Researcher: The surface this binder covers is a short helix and nearby loops on a DUF2300 domain-containing protein from Burkholderiaceae.

The target sequence is: DGLPVAGAQPWLRVQAPRWSVRLAAEPGYETPSLPAVCAISEGRPYADARRNRLYIQRFATEEDRIALAHEYLHLAFARHPRGQDEGFVEATARRLIRGEGLL

The starting minibinder, 91 residues long, is: SSMDEVADRIIEKGIDRFKERVDPLELFFFMFDVFSELIERGASPDEIVEEFKRRVPKIKNPEFRKVMEEFIELARREFEREAAAEAAAAQ

Modelled complex:
């Protein structure tokens, strides 16, 4: 539904600048405006570029953080075809989260 | 605004204010651990502030401890601001 996802918004505020540094050399990367993070009660996580929002199911586990990063990357690569490549986006999200050590 | 939403806003303000002085990810997790634990238990804003006051003196890193002391006042003021906004909306 529209319930907030506790902690996700401020976590993204911390991570996004760090991800920008790590992704700066990736073809197609452009730092998006920091999106709002919203809960979705039904369906898969997604990014809404028009409203600059990310929708995720929860924010409790590493997999939840990977899902949030995945949707963020759709926005960050929105102007390049690889932003629609689910394999690239998922692999990159996992690299961002797991390469950070303790999140 | 739910307590989770208020807490997220307070955490963001803390990060924005103190990110140049201490590691913002460490700052995030310290703040989030307290808020999440206390909100789950149904704690009031006053109880949350008191829990920060109880934990912060135990921080060993003096820079981080000083930042968190300043954060407690920020959090208190933000809770007051939210309470005032709620009272105004009820009129």

How do they meet?

Modeller: The binder's first two helices lie against a largely nonpolar patch formed by target Ala6, Gly7, Pro10, Trp11 and Val14, while acidic binder residues pair with target Arg13 and Arg18. All structures and outcomes here are computed predictions, plausible but unverified by measurement. Each step makes substitutions in the best binder so far, the parent sequence, and is compared with it.

Researcher: I only have budget for better binders. Does glutamate 5 to alanine with phenylalanine 71 to valine qualify?

Modeller: It qualifies; predicted binding goes up, and this becomes the parent sequence. In helix 1, Ala5 gives up glutamate's contact with target Pro4, while position 71, in helix 4, has no lasting target contact either way. Elsewhere, binder Phe29 gains packing against target Trp11 and Arg65, while binder Ile15 and Asp16 stop packing against target Pro10 and Arg13, respectively. The interface may settle differently, but neither substitution can be credited alone.

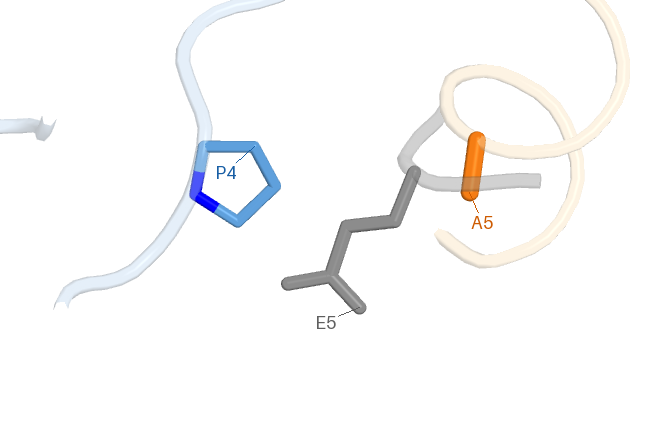
Glutamate 5 to alanine near target Pro4, with the old side chain gray, the new one orange and target residues blue. Dashes in these pictures mark polar contacts in a single prediction; only those that persist from model to model count as bonds in the text.

Researcher: Is phenylalanine 32 to tyrosine with glutamate 82 to aspartate an improvement?

Modeller: No, a large predicted regression. In helix 2, Tyr32 still touches target Gly7 and Phe59 and adds a hydrogen bond to the Phe59 backbone, but loses target Ala6. Position 82 stays off the interface, though aspartate could weaken helix 4. The contacts don't reveal which matters.

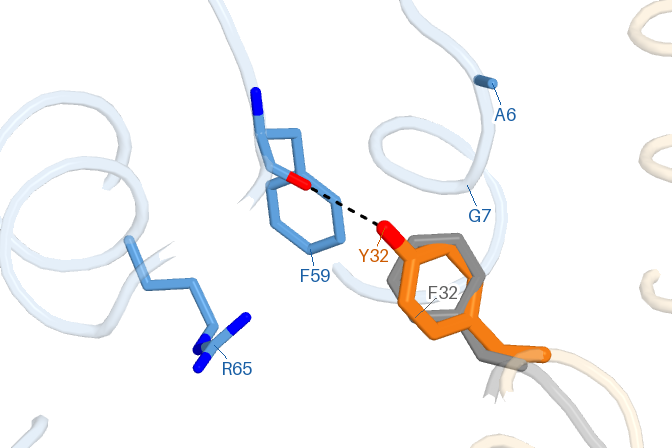
Phenylalanine 32 to tyrosine among target Ala6, Gly7, Phe59 and Arg65.

Researcher: Does glutamate 12 to glutamine with leucine 38 to methionine cost us anything?

Modeller: Yes, much predicted binding is lost. In the parent sequence, Glu12 in helix 1 rests on target Pro10, while Leu38 in helix 2 has no stable target contact. The variant cannot be placed reliably, so its contacts are unknown.

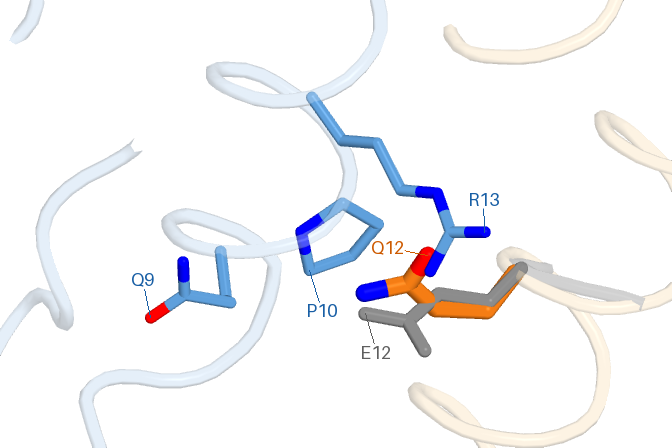
Glutamate 12 to glutamine, laid onto the parent's pose beside target Gln9, Pro10 and Arg13.

Researcher: Does glutamate 12 to glutamine with arginine 41 to lysine tighten or loosen the modelled complex?

Modeller: It loosens it greatly, again leaving no dependable arrangement. Binder Arg41, in helix 2, lies outside the interface, so suspicion falls on the shared glutamine, which removes a negative charge near target Arg13.

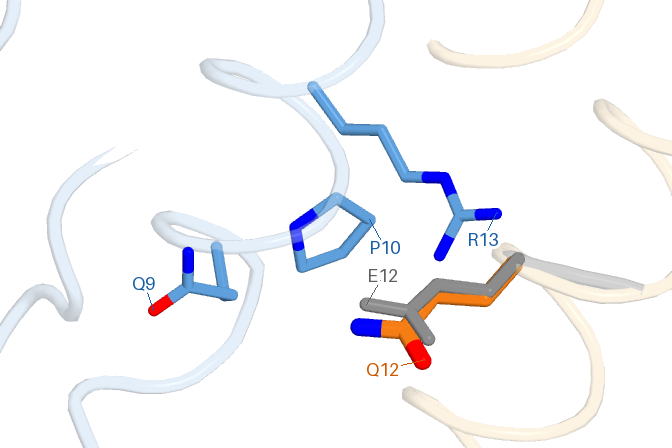
Glutamate 12 to glutamine, superimposed on the parent's pose near target Gln9, Pro10 and Arg13.

Researcher: Does isoleucine 11 to methionine with glutamate 12 to glutamine outperform the parent sequence?

Modeller: No, it is predicted to underperform badly. Both original residues touch target Pro10, and the variant's placement is uncertain. Glutamine is the likely common cause across these steps, although it never appears alone.

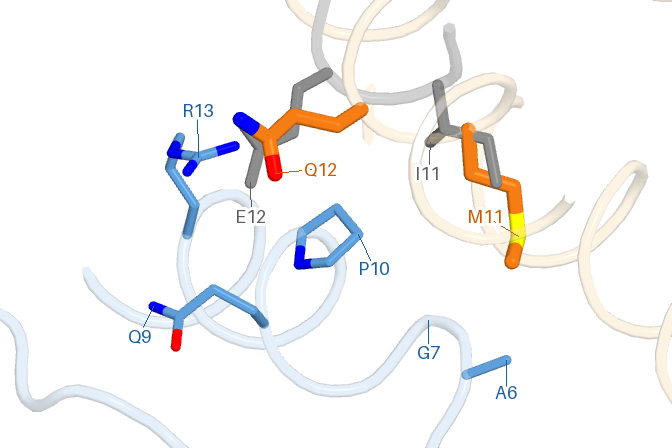
Glutamate 12 to glutamine and isoleucine 11 to methionine near target Gln9, Pro10 and Arg13.

Researcher: Classify binding after aspartate 4 to valine with leucine 25 to glutamate: increased, decreased or unchanged?

Modeller: Sharply decreased, in the prediction. Binder Asp4, in helix 1, originally touches target Ala6, and binder Leu25, in helix 2, lies against target Val14 and Gln15. No trustworthy complex emerges, perhaps because a charged glutamate suits the nonpolar valine poorly.

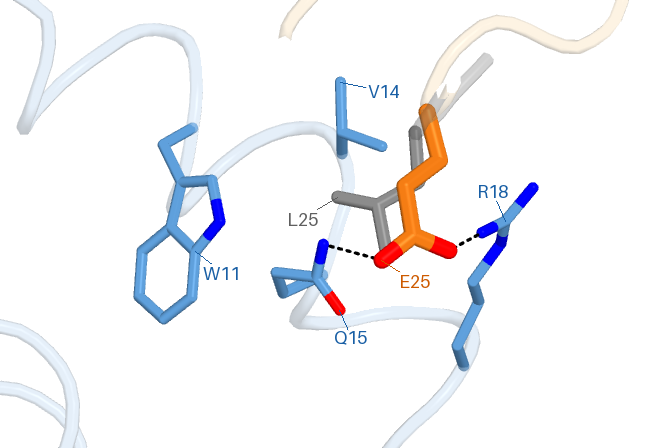
Leucine 25 to glutamate near target Trp11, Val14, Gln15 and Arg18.

Researcher: Does phenylalanine 29 to tryptophan earn a place in my budget?

Modeller: It does; predicted binding rises greatly, giving a new parent sequence. In helix 2, Trp29 keeps phenylalanine's packing against target Trp11 and Arg65, and also reaches target Leu103, touching it and hydrogen bonding to its backbone. The larger ring and its NH donor plausibly explain the gain.

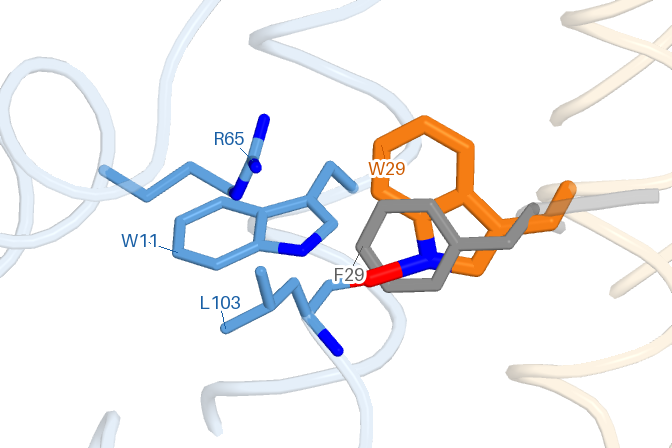
Phenylalanine 29 to tryptophan beside target Trp11, Arg65 and Leu103.

Researcher: Does aspartate 8 to proline with glutamate 12 to arginine represent an improvement?

Modeller: No, a severe predicted regression, with no credible docking. In the parent sequence, Asp8 touches target Ala6 and Pro10 and hydrogen bonds to the target's Gly7 backbone, while binder Glu12 forms a salt bridge with target Arg13. Proline could distort helix 1, and arginine could repel Arg13.

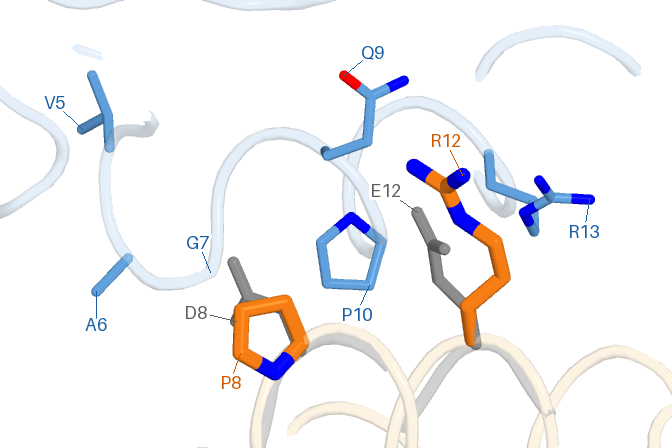
Glutamate 12 to arginine and aspartate 8 to proline, laid onto the parent's pose near target Ala6, Gly7, Pro10 and Arg13.

Researcher: Is there a cost to glutamate 12 to methionine with phenylalanine 32 to tyrosine?

Modeller: No, it gains predicted binding, and both substitutions enter the parent sequence. Binder Met12 gives up the salt bridge but still packs against target Pro10 and Arg13, and binder Lys19 now sits near that similarly charged arginine. Binder Tyr32 again trades target Ala6 for a hydrogen bond to the target's Phe59 backbone. So position 12 need not be charged; methionine may suit proline's ring and arginine's carbon chain better than polar glutamine does. Neither substitution is isolated here.

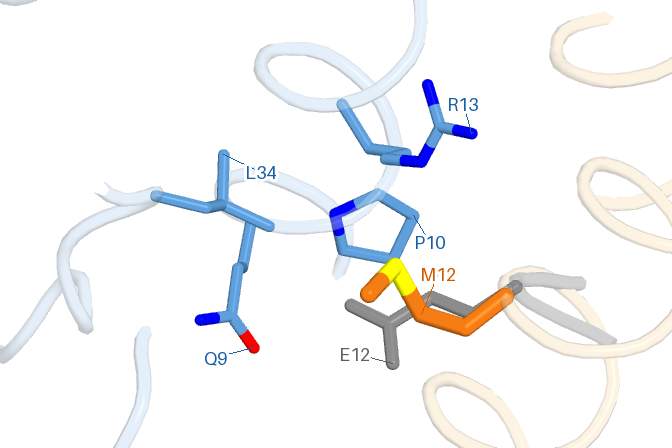
Glutamate 12 to methionine among target Gln9, Pro10, Arg13 and Leu34.

Researcher: In the model, does isoleucine 11 to valine with leucine 25 to asparagine tighten or loosen the complex?

Modeller: It loosens it substantially. Binder Val11 still touches target Pro10. Binder Asn25 keeps leucine's contacts with target Val14 and Arg18 and adds hydrogen bonds to target Gln15 and Arg18, but binder Phe28 loses target Phe59. The new bonds may not repay the loss of nonpolar bulk.

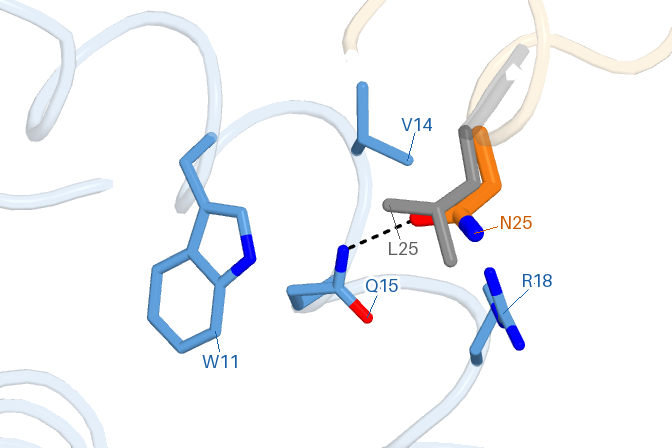
Leucine 25 to asparagine near target Trp11, Val14, Gln15 and Arg18.

Researcher: Does aspartate 23 to serine outperform the parent sequence?

Modeller: No, it underperforms in the prediction. Binder Asp23, in the loop before helix 2, forms a salt bridge with target Arg18. Serine makes no lasting contact, and binder Leu25 also loses Arg18, suggesting that the bridge holds the arginine in place.

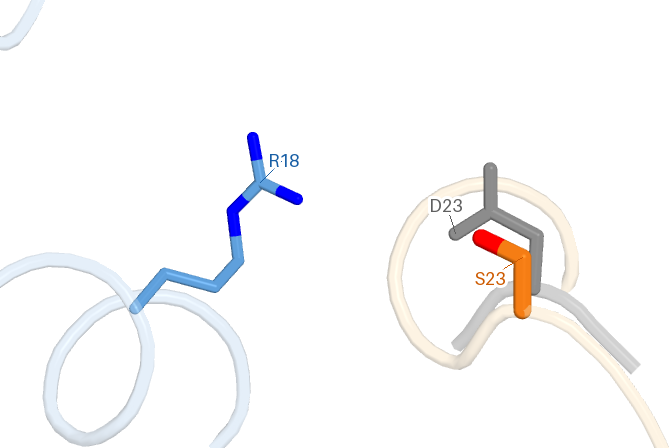
Aspartate 23 to serine beside target Arg18.

Researcher: How would you classify binding after aspartate 4 to phenylalanine with leucine 25 to alanine?

Modeller: Greatly decreased, by prediction, with no reliable placement. Alanine is probably too short to cover target Val14 and Arg18 as leucine does, though phenylalanine might also crowd aspartate's partner, target Ala6.

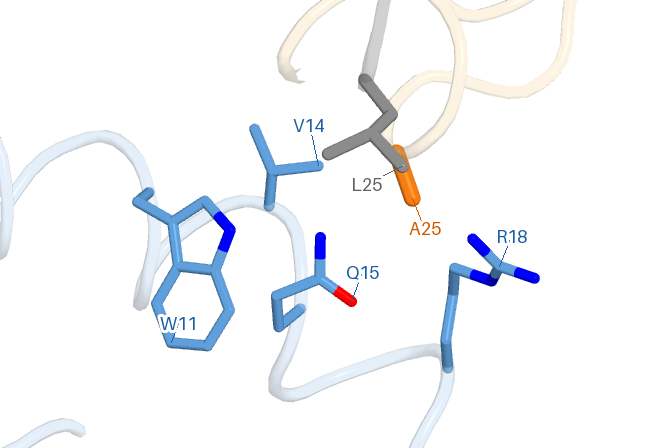
Leucine 25 to alanine near target Trp11, Val14, Gln15 and Arg18.

Researcher: Does methionine 12 to tryptophan with proline 24 to serine qualify for my budget?

Modeller: It doesn't; predicted binding falls steeply, and the arrangement becomes uncertain. Tryptophan may be too bulky for methionine's place against target Pro10 and Arg13. Serine also removes the rigid ring that starts helix 2 and touches target Val14. Either could be responsible.

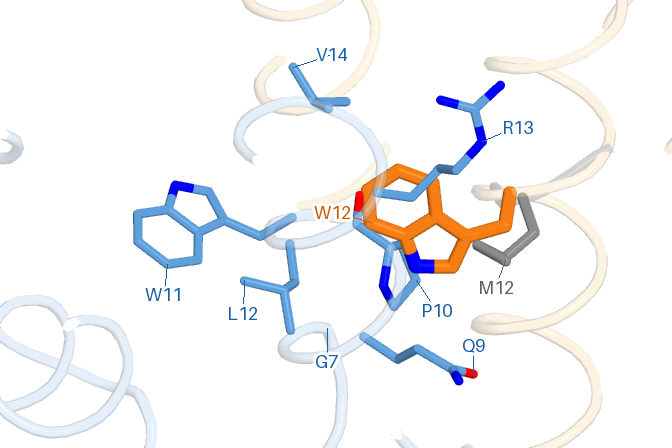
Methionine 12 to tryptophan, laid onto the parent's pose near target Gln9, Pro10, Arg13 and Val14.

Researcher: Is tryptophan 29 to phenylalanine an improvement in this background?

Modeller: No, a large predicted regression, leaving no convincing complex. In this parent sequence, Trp29 packs against target Trp11 and Arg65 without the earlier bond to target Leu103, so its value probably lies mainly in the broader ring.

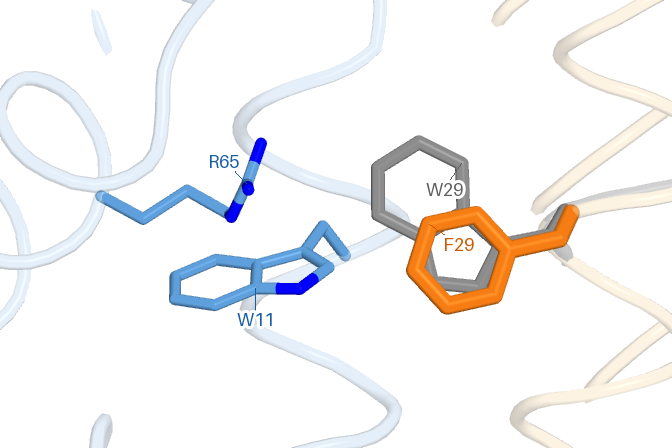
Tryptophan 29 to phenylalanine, laid onto the parent's pose beside target Trp11 and Arg65.

Researcher: Does aspartate 4 to asparagine with methionine 12 to glutamate cost us anything?

Modeller: Yes, predicted binding drops. Binder Asn4 still touches target Ala6. Binder Glu12 keeps methionine's packing partners and restores the salt bridge to target Arg13, and binder Lys19 is no longer near that arginine. These contacts look favorable and don't explain the loss.

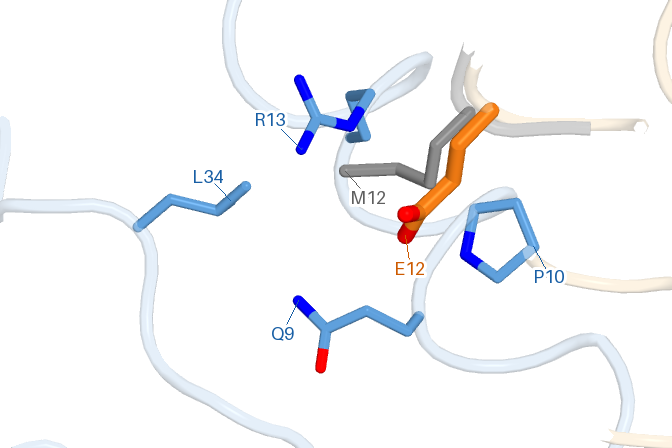
Methionine 12 to glutamate among target Gln9, Pro10, Arg13 and Leu34.

Researcher: Does aspartate 8 to glutamate with aspartate 23 to threonine tighten or loosen the modelled complex?

Modeller: It loosens it greatly, and the binder's position is unresolved. The longer glutamate may spoil aspartate's hydrogen bond to target Gly7, while neutral threonine cannot form the salt bridge to target Arg18.

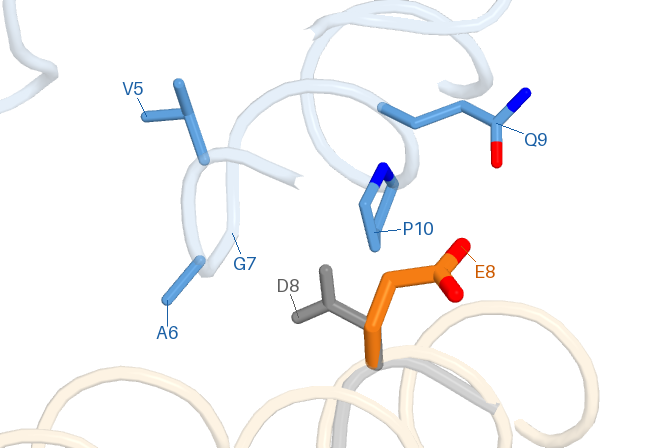
Aspartate 8 to glutamate, laid onto the parent's pose near target Ala6, Gly7 and Pro10.

Researcher: Which design is best overall?

Modeller: The one combining glutamate 5 to alanine, glutamate 12 to methionine, phenylalanine 29 to tryptophan, phenylalanine 32 to tyrosine and phenylalanine 71 to valine. It is predicted to bind far better than the start, with a confidently modelled interface.

Its sequence is: SSMDAVADRIIMKGIDRFKERVDPLELFWFMYDVFSELIERGASPDEIVEEFKRRVPKIKNPEFRKVMEEVIELARREFEREAAAEAAAAQ

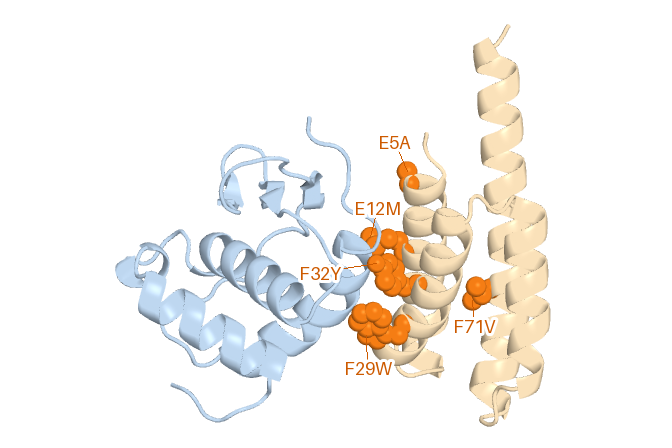
The final complex, with the target pale blue, the binder pale orange and side chains that differ from the start as orange spheres.

Researcher: What does this target want from a binder?

Modeller: The predictions favor broad nonpolar packing with well-placed polar anchors. The clearest evidence, from single substitutions, supports tryptophan at binder position 29 against target Trp11 and Arg65, and aspartate at 23 opposite target Arg18.

Paired substitutions suggest leucine at 25 over target Val14, a short aspartate at 8 by target Gly7, and methionine at 12 against target Pro10 and Arg13, accompanied by tyrosine at 32 near target Phe59. Binder Ile11, Ile15, Pro24 and Phe28 complete the nonpolar face.

The predictions disfavor shrinking the ring at 29 or removing the charge at 23. Less certainly, they disfavor small or polar residues at 25, proline or glutamate at 8, and glutamine, arginine or tryptophan at 12. An added hydrogen bond or salt bridge does not guarantee better predicted binding here, especially when it comes at the expense of a nonpolar side chain.